How can a small protein grip a surface that mixes acidic, polar and greasy side chains along a strand and its neighboring loops? That is the problem posed by this site on a YpoC-like domain-containing protein from Halalkalibacterium. The structures and binding effects described here all come from computation, not from experiment.

Target: MSVIVIPRPFQREPFFRSDETTVEPMKAPFEKIIQQVPFYFDLEGALAPWNERETYVPLLFSVWQKLLPTLEACYEDRDVQRAKGPMLLATAAFIDALFWTNEQPVERLIGVEEDANELAVKPVNIEERLAFLLAAPNKYHSFVQLRAMMDELRKMYAKSVALAKVKKR

Starting 84-residue minibinder: SDKEELEKFKENLPEFKNEKELAELLRKAAKLVEKLGIKEFKFKLYDKVEGEVHEAVIDMENGVIRVRRLKKEEAEKVLKKFGQ

The predicted pose of the binder on its target:
């Protein structure tokens, strides 16, 4: 495990406050680490899971599926406070899944909407939809938007992988 | 004892000058915290190069170590407490 100095381009709420300088997750399986420190593997760089998208992107969708019942219950109960942690994790997982589907890391969170707009494989109107989500990540409408984008991305990911296998022939 | 070793982190205002020294301090403290079964441990540390005070939180419940920089006023109070 590496001590991670959080660079300024990653100092964006809700993921990292401007006063946070350093983070180190304790040793754990991949799925646990991504729930401890958002964007850890983008920051660390050594594992480079975007180079093995068929291994790692499904794990991000799995994290989403596990968080989804909790989030649905939170918003049914109008308990926005309880939703904050799971929405942070789910939003981070979506952004990682989006970029890793395109076989590249997240390089910054400040300006991530603009970077997402340049991706080949992405939900329609990703820049505006991601900006909306990040402006108010705990709101019900942000959860609705995230859920829609996760479903769209999952389908686009599957298509992209299938197309890549056909061209490899 | 391990308890006495851990308390030295609070008593002595540990110093670091680079990322390697910071990592060594954090991991040493985390090892003691784990051995003692403590769920959370906080201590202050001093960046000798930037002249800044930081707070480290070893969070065993969530499995993460986090460090934040203190604001100037907060840092000055810490330094006065340690005679700096």
């Amino acid at each position: 495990m590496s001590v991670i100095v959080i660079p300024r381009p990653f100092q964006r709420e809700p993921f990292f406050r401007s006063d946070e300088t350093t983070v180190e997750p304790m040793k754990a399986p991949f799925e646990k680490i991504i729930q401890q420190v958002p964007f850890y593997f983008d920051l660390e760089g050594a594992l480079a899971p975007w180079n093995e998208r068929e291994t790692y992107v499904p794990l991000l969708f799995s994290v989403w599926q596990k968080l989804l019942p909790t989030l649905e219950a939170c918003y049914e109960d109008r308990d926005v406070q309880r939703a904050k942690g799971p929405m942070l994790l789910a939003t981070a997982a979506f952004i990682d899944a989006l970029f890793w589907t395109n076989e590249q890391p997240v390089e910054r969170l400040i300006g991530v909407e603009e970077d997402a707009n340049e991706l080949a494989v992405k939900p329609v109107n990703i820049e505006e939809r991601l900006a909306f989500l990040l402006a108010a990540p705990n709101k019900y409408h942000s959860f609705v938007q995230l859920r829609a984008m996760m479903d769209e991305l999952r389908k686009m990911y599957a298509k992209s992988v299938a197309l890549a296998k056909v061209k490899k022939r | 004892s391990d308890k006495e070793e851990l308390e030295k982190f609070k008593e002595n205002l540990p110093e670091f000058k680079n990322e390697k020294e910071l990592a060594e301090l954090l991991r040493k403290a985390a090892k003691l915290v784990e051995k003692l079964g403590i769920k959370e441990f906080k201590f202050k540390l001093y960046d000798k190069v930037e002249g800044e005070v930081h707070e480290a939180v070893i969070d065993m419940e969530n499995g993460v170590i986090r460090v934040r920089r203190l604001k100037k006023e907060e840092a000055e109070k810490v330094l006065k407490k340690f005679g700096q």

The binder lays its third strand along target residues 19 to 26, while its second helix meets the target's N-terminal stretch. Every change is made in the binder, and each variant is compared with the running best, initially the starting design.

Problem: True or false: A23L strengthens predicted binding to the target.

Solution: False; predicted binding gets much weaker. Binder A23, in the second helix, rests against target V3. Leucine meets the same valine and finds no new partner, so the larger side chain may simply crowd a snug spot.

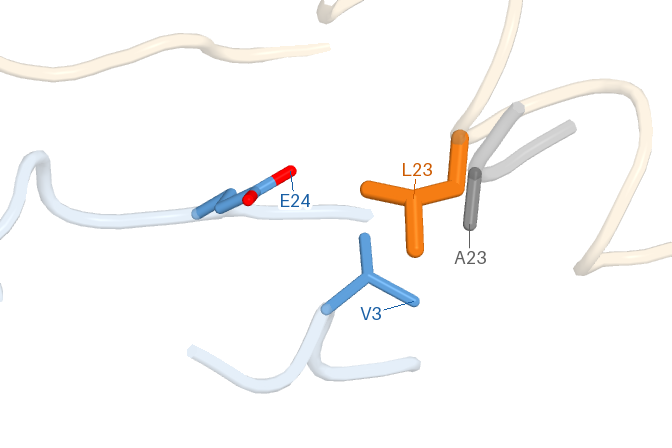
A23L beside target V3 and E24, with the old side chain gray, the new one orange and target residues blue. Throughout, dashed lines are the polar contacts of just the one model drawn; a bond that most other predictions lack is treated as absent in the text.

Problem: Is the R66A variant predicted to improve on the running best?

Solution: No, it is a large step backward. Binder R66, in the third strand, forms a salt bridge with target E20 and a hydrogen bond to the backbone of target Q36. An alanine side chain can do neither, and the variant cannot be placed on the target with confidence.

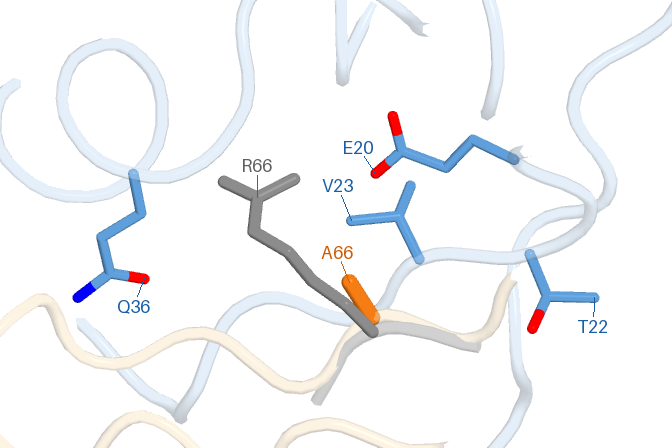
R66A with target E20, T22, V23 and Q36.

Problem: How does R66Y change predicted affinity?

Solution: It probably lowers it sharply, again leaving the binder's position uncertain. Tyrosine offers bulk and a hydrogen-bond donor, but no positive charge for target E20. Size alone does not appear to replace arginine.

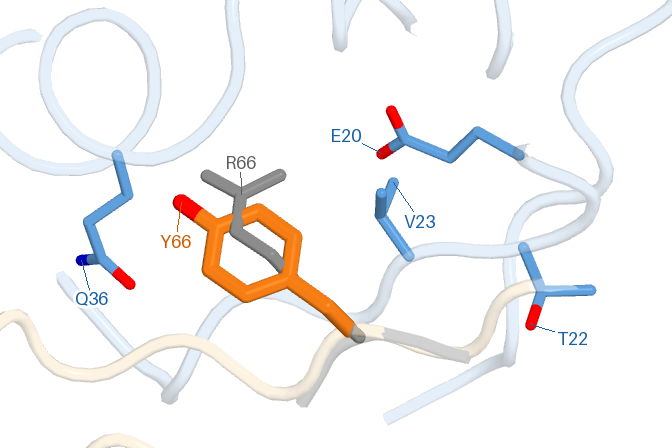
R66Y with target E20, T22, V23 and Q36.

Problem: True or false: M60Q strengthens modelled binding.

Solution: False; modelled binding gets weaker. From a loop, binder M60 nestles against target M26, whereas glutamine only grazes it. A polar amide is plausibly a poorer partner for that greasy side chain.

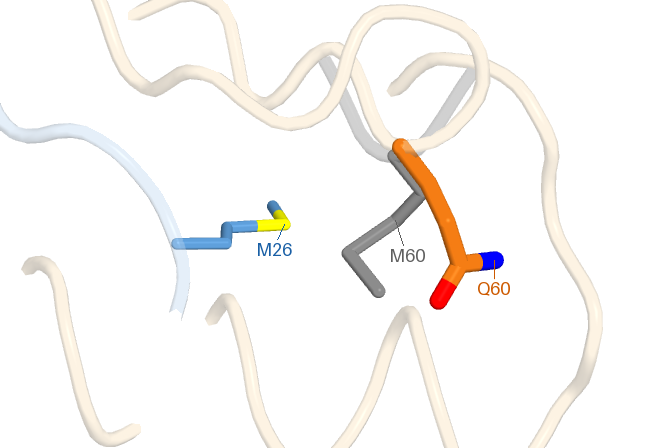
M60Q beside target M26.

Problem: Is the variant combining G63Q and I65L predicted to improve on the running best?

Solution: Yes, it is an improvement, and both changes carry forward. These third-strand positions keep their backbone hydrogen bonds, 63 with target M26 and 65 with target E24. Q63 now also leans against M26, and L65 against E24. The added packing may explain the gain, though neither change can be credited alone.

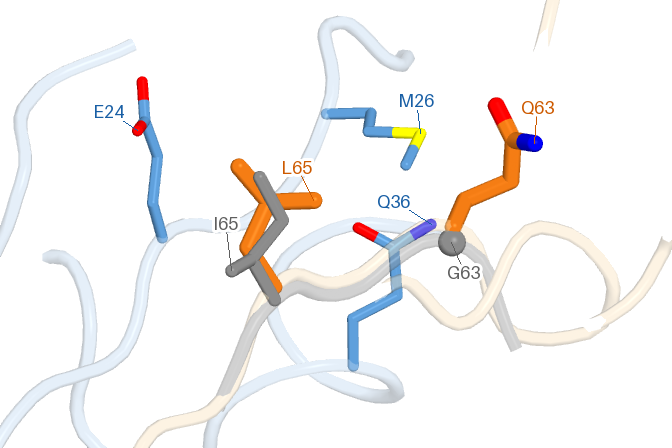
G63Q and I65L with target E24, M26 and Q36.

Problem: How does L65R change predicted affinity?

Solution: It probably raises it, and R65 joins the running best. Arginine keeps leucine's backbone bonding and packing with target E24, adds a salt bridge to it, and reaches target M26. A long chain with a positive tip seems well suited to an acid beside a methionine.

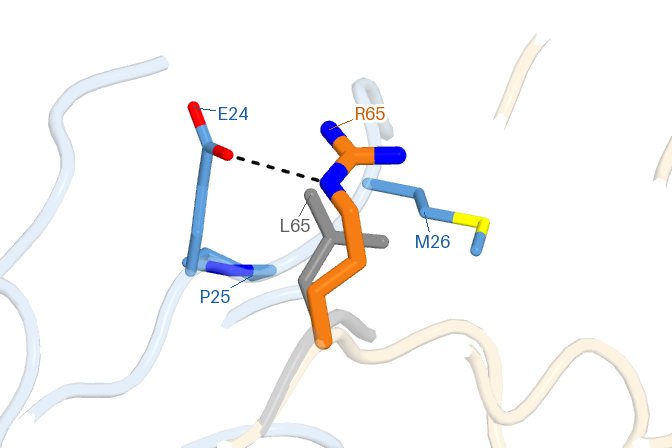
L65R with target E24, P25 and M26.

Problem: True or false: L45V together with R65V strengthens predicted binding.

Solution: False; predicted binding gets much weaker. V65 retains the backbone bond to target E24 but gives up the salt bridge and the packing against E24 and M26. That loss is a likely cause. Binder position 45, in the first strand, has no lasting target contact with either residue, but its change could affect the fold.

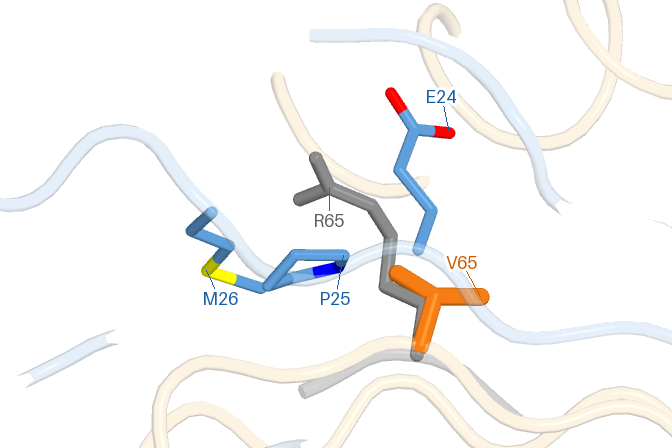
R65V with target E24, P25 and M26.

Problem: With Q63 and R65 in place, is R66Y predicted to improve on the running best?

Solution: No, it is a large step backward. Binder R66 here pairs with target E20 and lies against target V23, while the tyrosine variant has no reliable placement. The neighboring gains apparently cannot make up for losing this arginine.

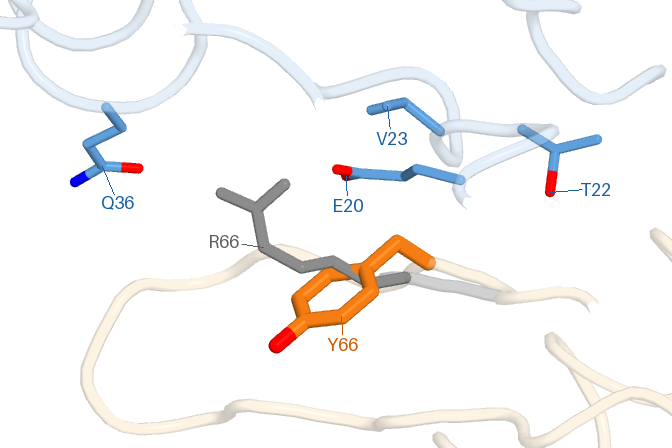
R66Y near target E20, T22, V23 and Q36.

Problem: How do R27Y and R69Y together change predicted affinity?

Solution: They probably lower it greatly. Binder R27, in the second helix, packs and forms a salt bridge with target E24, and hydrogen-bonds to the backbone of target M1. Binder R69, in the third strand, bonds backbone to backbone with target D19 and rests on target T21. The variant yields no trustworthy arrangement. Removing positive charge near an acidic surface may be responsible, but the two changes cannot be separated.

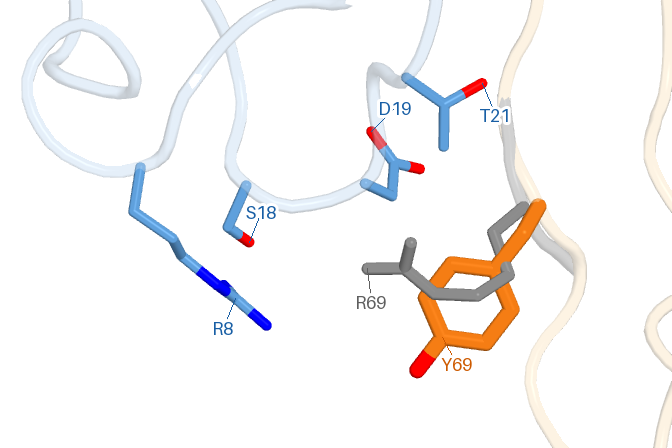
R69Y, laid onto the earlier design's pose, with target R8, S18, D19 and T21.

Problem: True or false: D59K strengthens modelled binding.

Solution: False; modelled binding gets much weaker, and the binder's placement becomes uncertain. Binder D59, in the second strand, only brushes target M26, so its contacts do not explain the drop. Reversing the charge may disturb the binder itself.

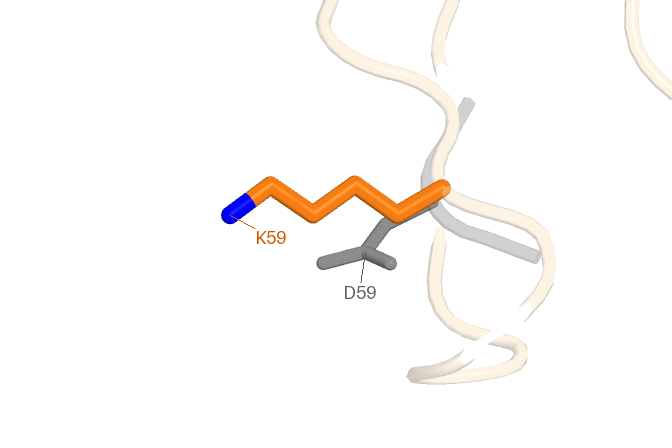
D59K, with no target residue close enough to be drawn.

Problem: Is the variant combining D59R and R69K predicted to improve on the running best?

Solution: No, it is a large step backward, with no dependable model of the complex. Binder position 59 again turns positive, while position 69, beside target D19 and T21, keeps its charge but loses arginine's broad tip. The D59K result makes 59 a suspect, without clearing R69K.

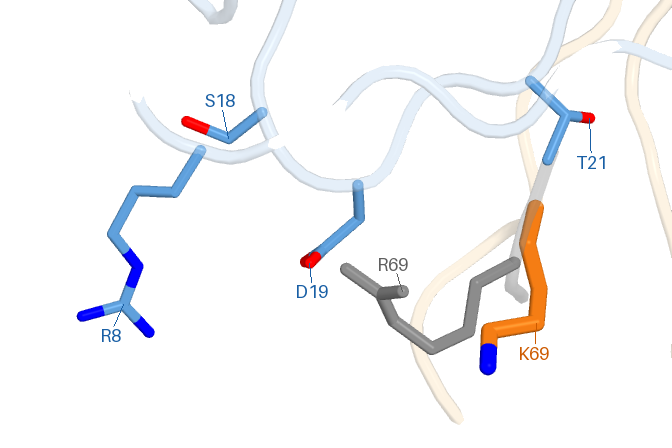
R69K with target R8, S18, D19 and T21.

Problem: How does R65Y change predicted affinity?

Solution: It probably lowers it. Tyrosine preserves the backbone bond to target E24 and the packing against E24 and M26, but the salt bridge disappears. This suggests that charge matters at binder position 65, beyond filling space.

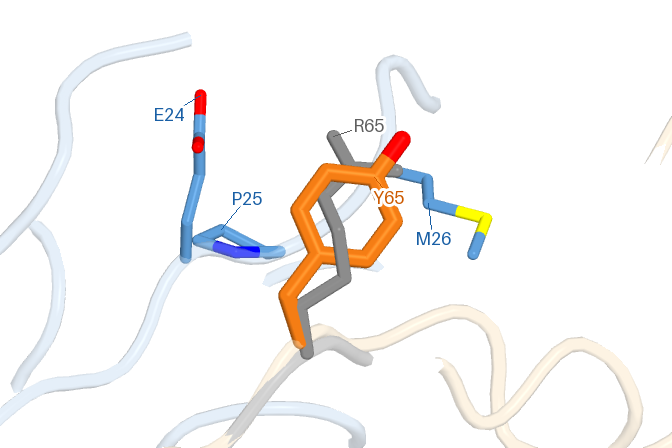
R65Y with target E24, P25 and M26.

Problem: True or false: R65K strengthens predicted binding.

Solution: True, predicted binding improves, and K65 carries forward. Like arginine, lysine makes the backbone bond and salt bridge with target E24 and lies along E24 and M26. Meanwhile, binder M60 loses its contact with target M26. The contacts do not account for the gain; perhaps the slimmer side chain fits more easily.

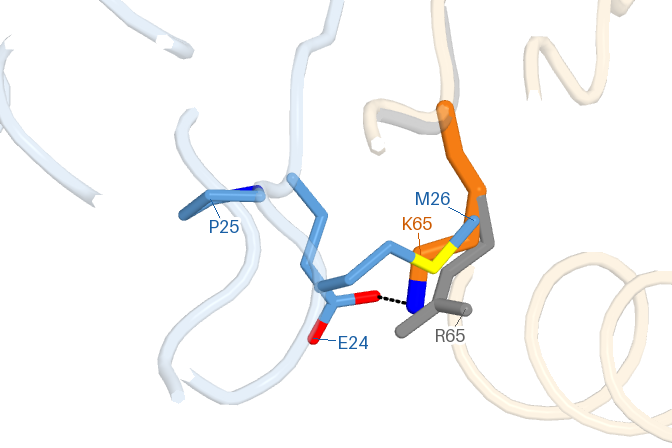
R65K with target E24, P25 and M26.

Problem: Is the R66F variant predicted to improve on the running best?

Solution: No, it is a large step backward, and the model cannot settle where the binder sits. Phenylalanine could in principle cover target V23, as arginine does, but cannot form a salt bridge with target E20. As with alanine and tyrosine, the missing charge is a likely reason.

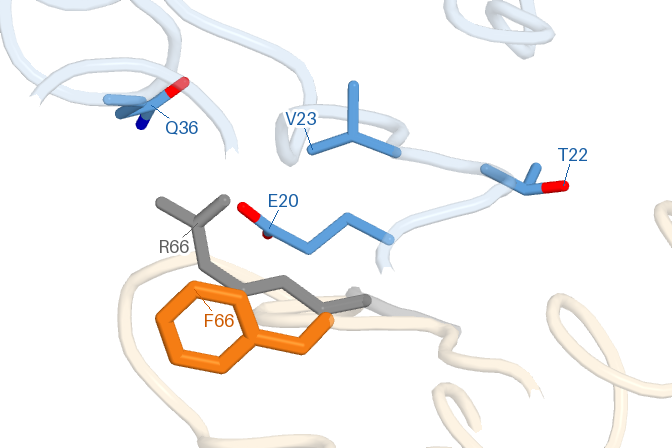
R66F, laid onto the earlier design's pose, with target E20, T22, V23 and Q36.

Problem: How do E15D and K65L together change predicted affinity?

Solution: They probably lower it. L65 keeps the backbone bond and packing with target E24, but loses the salt bridge and its reach to target M26. Binder M60 regains M26 and binder R66 bonds to the Q36 backbone again, apparently without compensating. Binder position 15, in a loop, makes no consistent target contact before or after. The earlier gain from L65R points to position 65, though E15D may contribute.

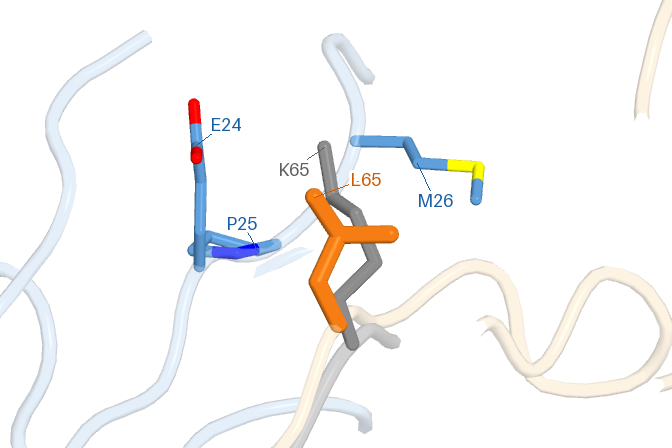
K65L with target E24, P25 and M26.

Problem: True or false: H54Y strengthens modelled binding.

Solution: False; modelled binding gets much weaker. At this second-strand position, histidine and tyrosine both lie against target T21, so the contacts leave the drop unexplained. The larger ring may fit poorly.

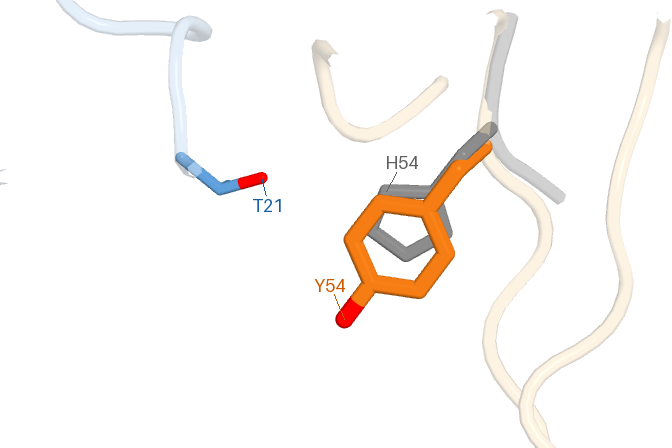
H54Y beside target T21.

Problem: Is the L22I variant predicted to improve on the running best?

Solution: No, the two are roughly equal, and L22 stays. Leucine in the binder's second helix sits against target T22, while isoleucine makes only glancing contact. This spot seems to tolerate a differently branched hydrophobic side chain.

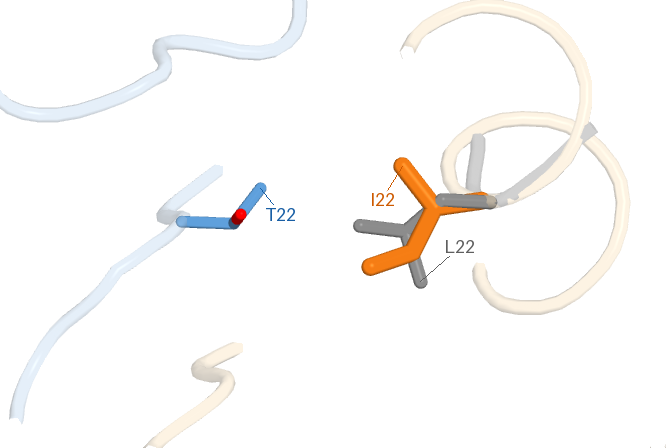
L22I beside target T22.

The best design carries G63Q and I65K. It is predicted to bind far better than the start, with a confidently modelled interface.

Final design: SDKEELEKFKENLPEFKNEKELAELLRKAAKLVEKLGIKEFKFKLYDKVEGEVHEAVIDMENQVKRVRRLKKEEAEKVLKKFGQ

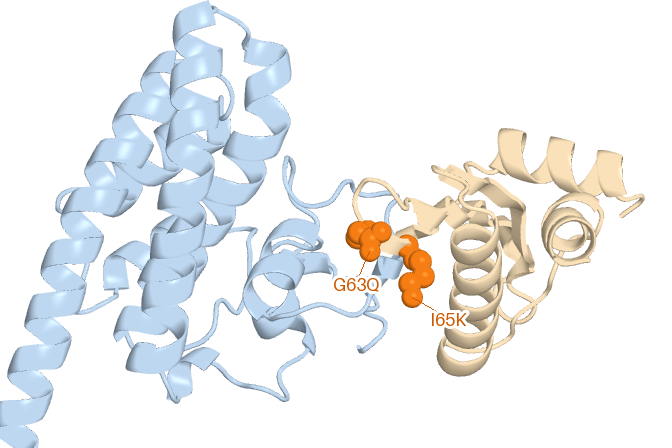
The final complex, with the target pale blue, the binder pale orange and side chains that differ from the start as orange spheres.

The predictions favor a binder strand that pairs with the target's backbone through Q63, K65, V67 and R69, while positive side chains meet the target's acids. Position 66 wants arginine, facing target E20, over alanine or an aromatic ring. Position 65 wants a long, positive side chain for target E24 and M26, with lysine ahead of arginine, and arginine ahead of leucine or tyrosine. Binder Q63 adds packing against target M26 and Q36, although it was never introduced alone.

Around that strand, the predictions favor a small residue at binder position 23 against target V3, histidine at 54 against target T21, and leucine or isoleucine at 22 near target T22. Binder R27, which also pairs with target E24, and R69 are prudent to keep, though each was changed only in combination. The changes to avoid are added bulk at 23 or 54, a positive charge at 59, glutamine for methionine at 60, and loss of charge at 65 or 66.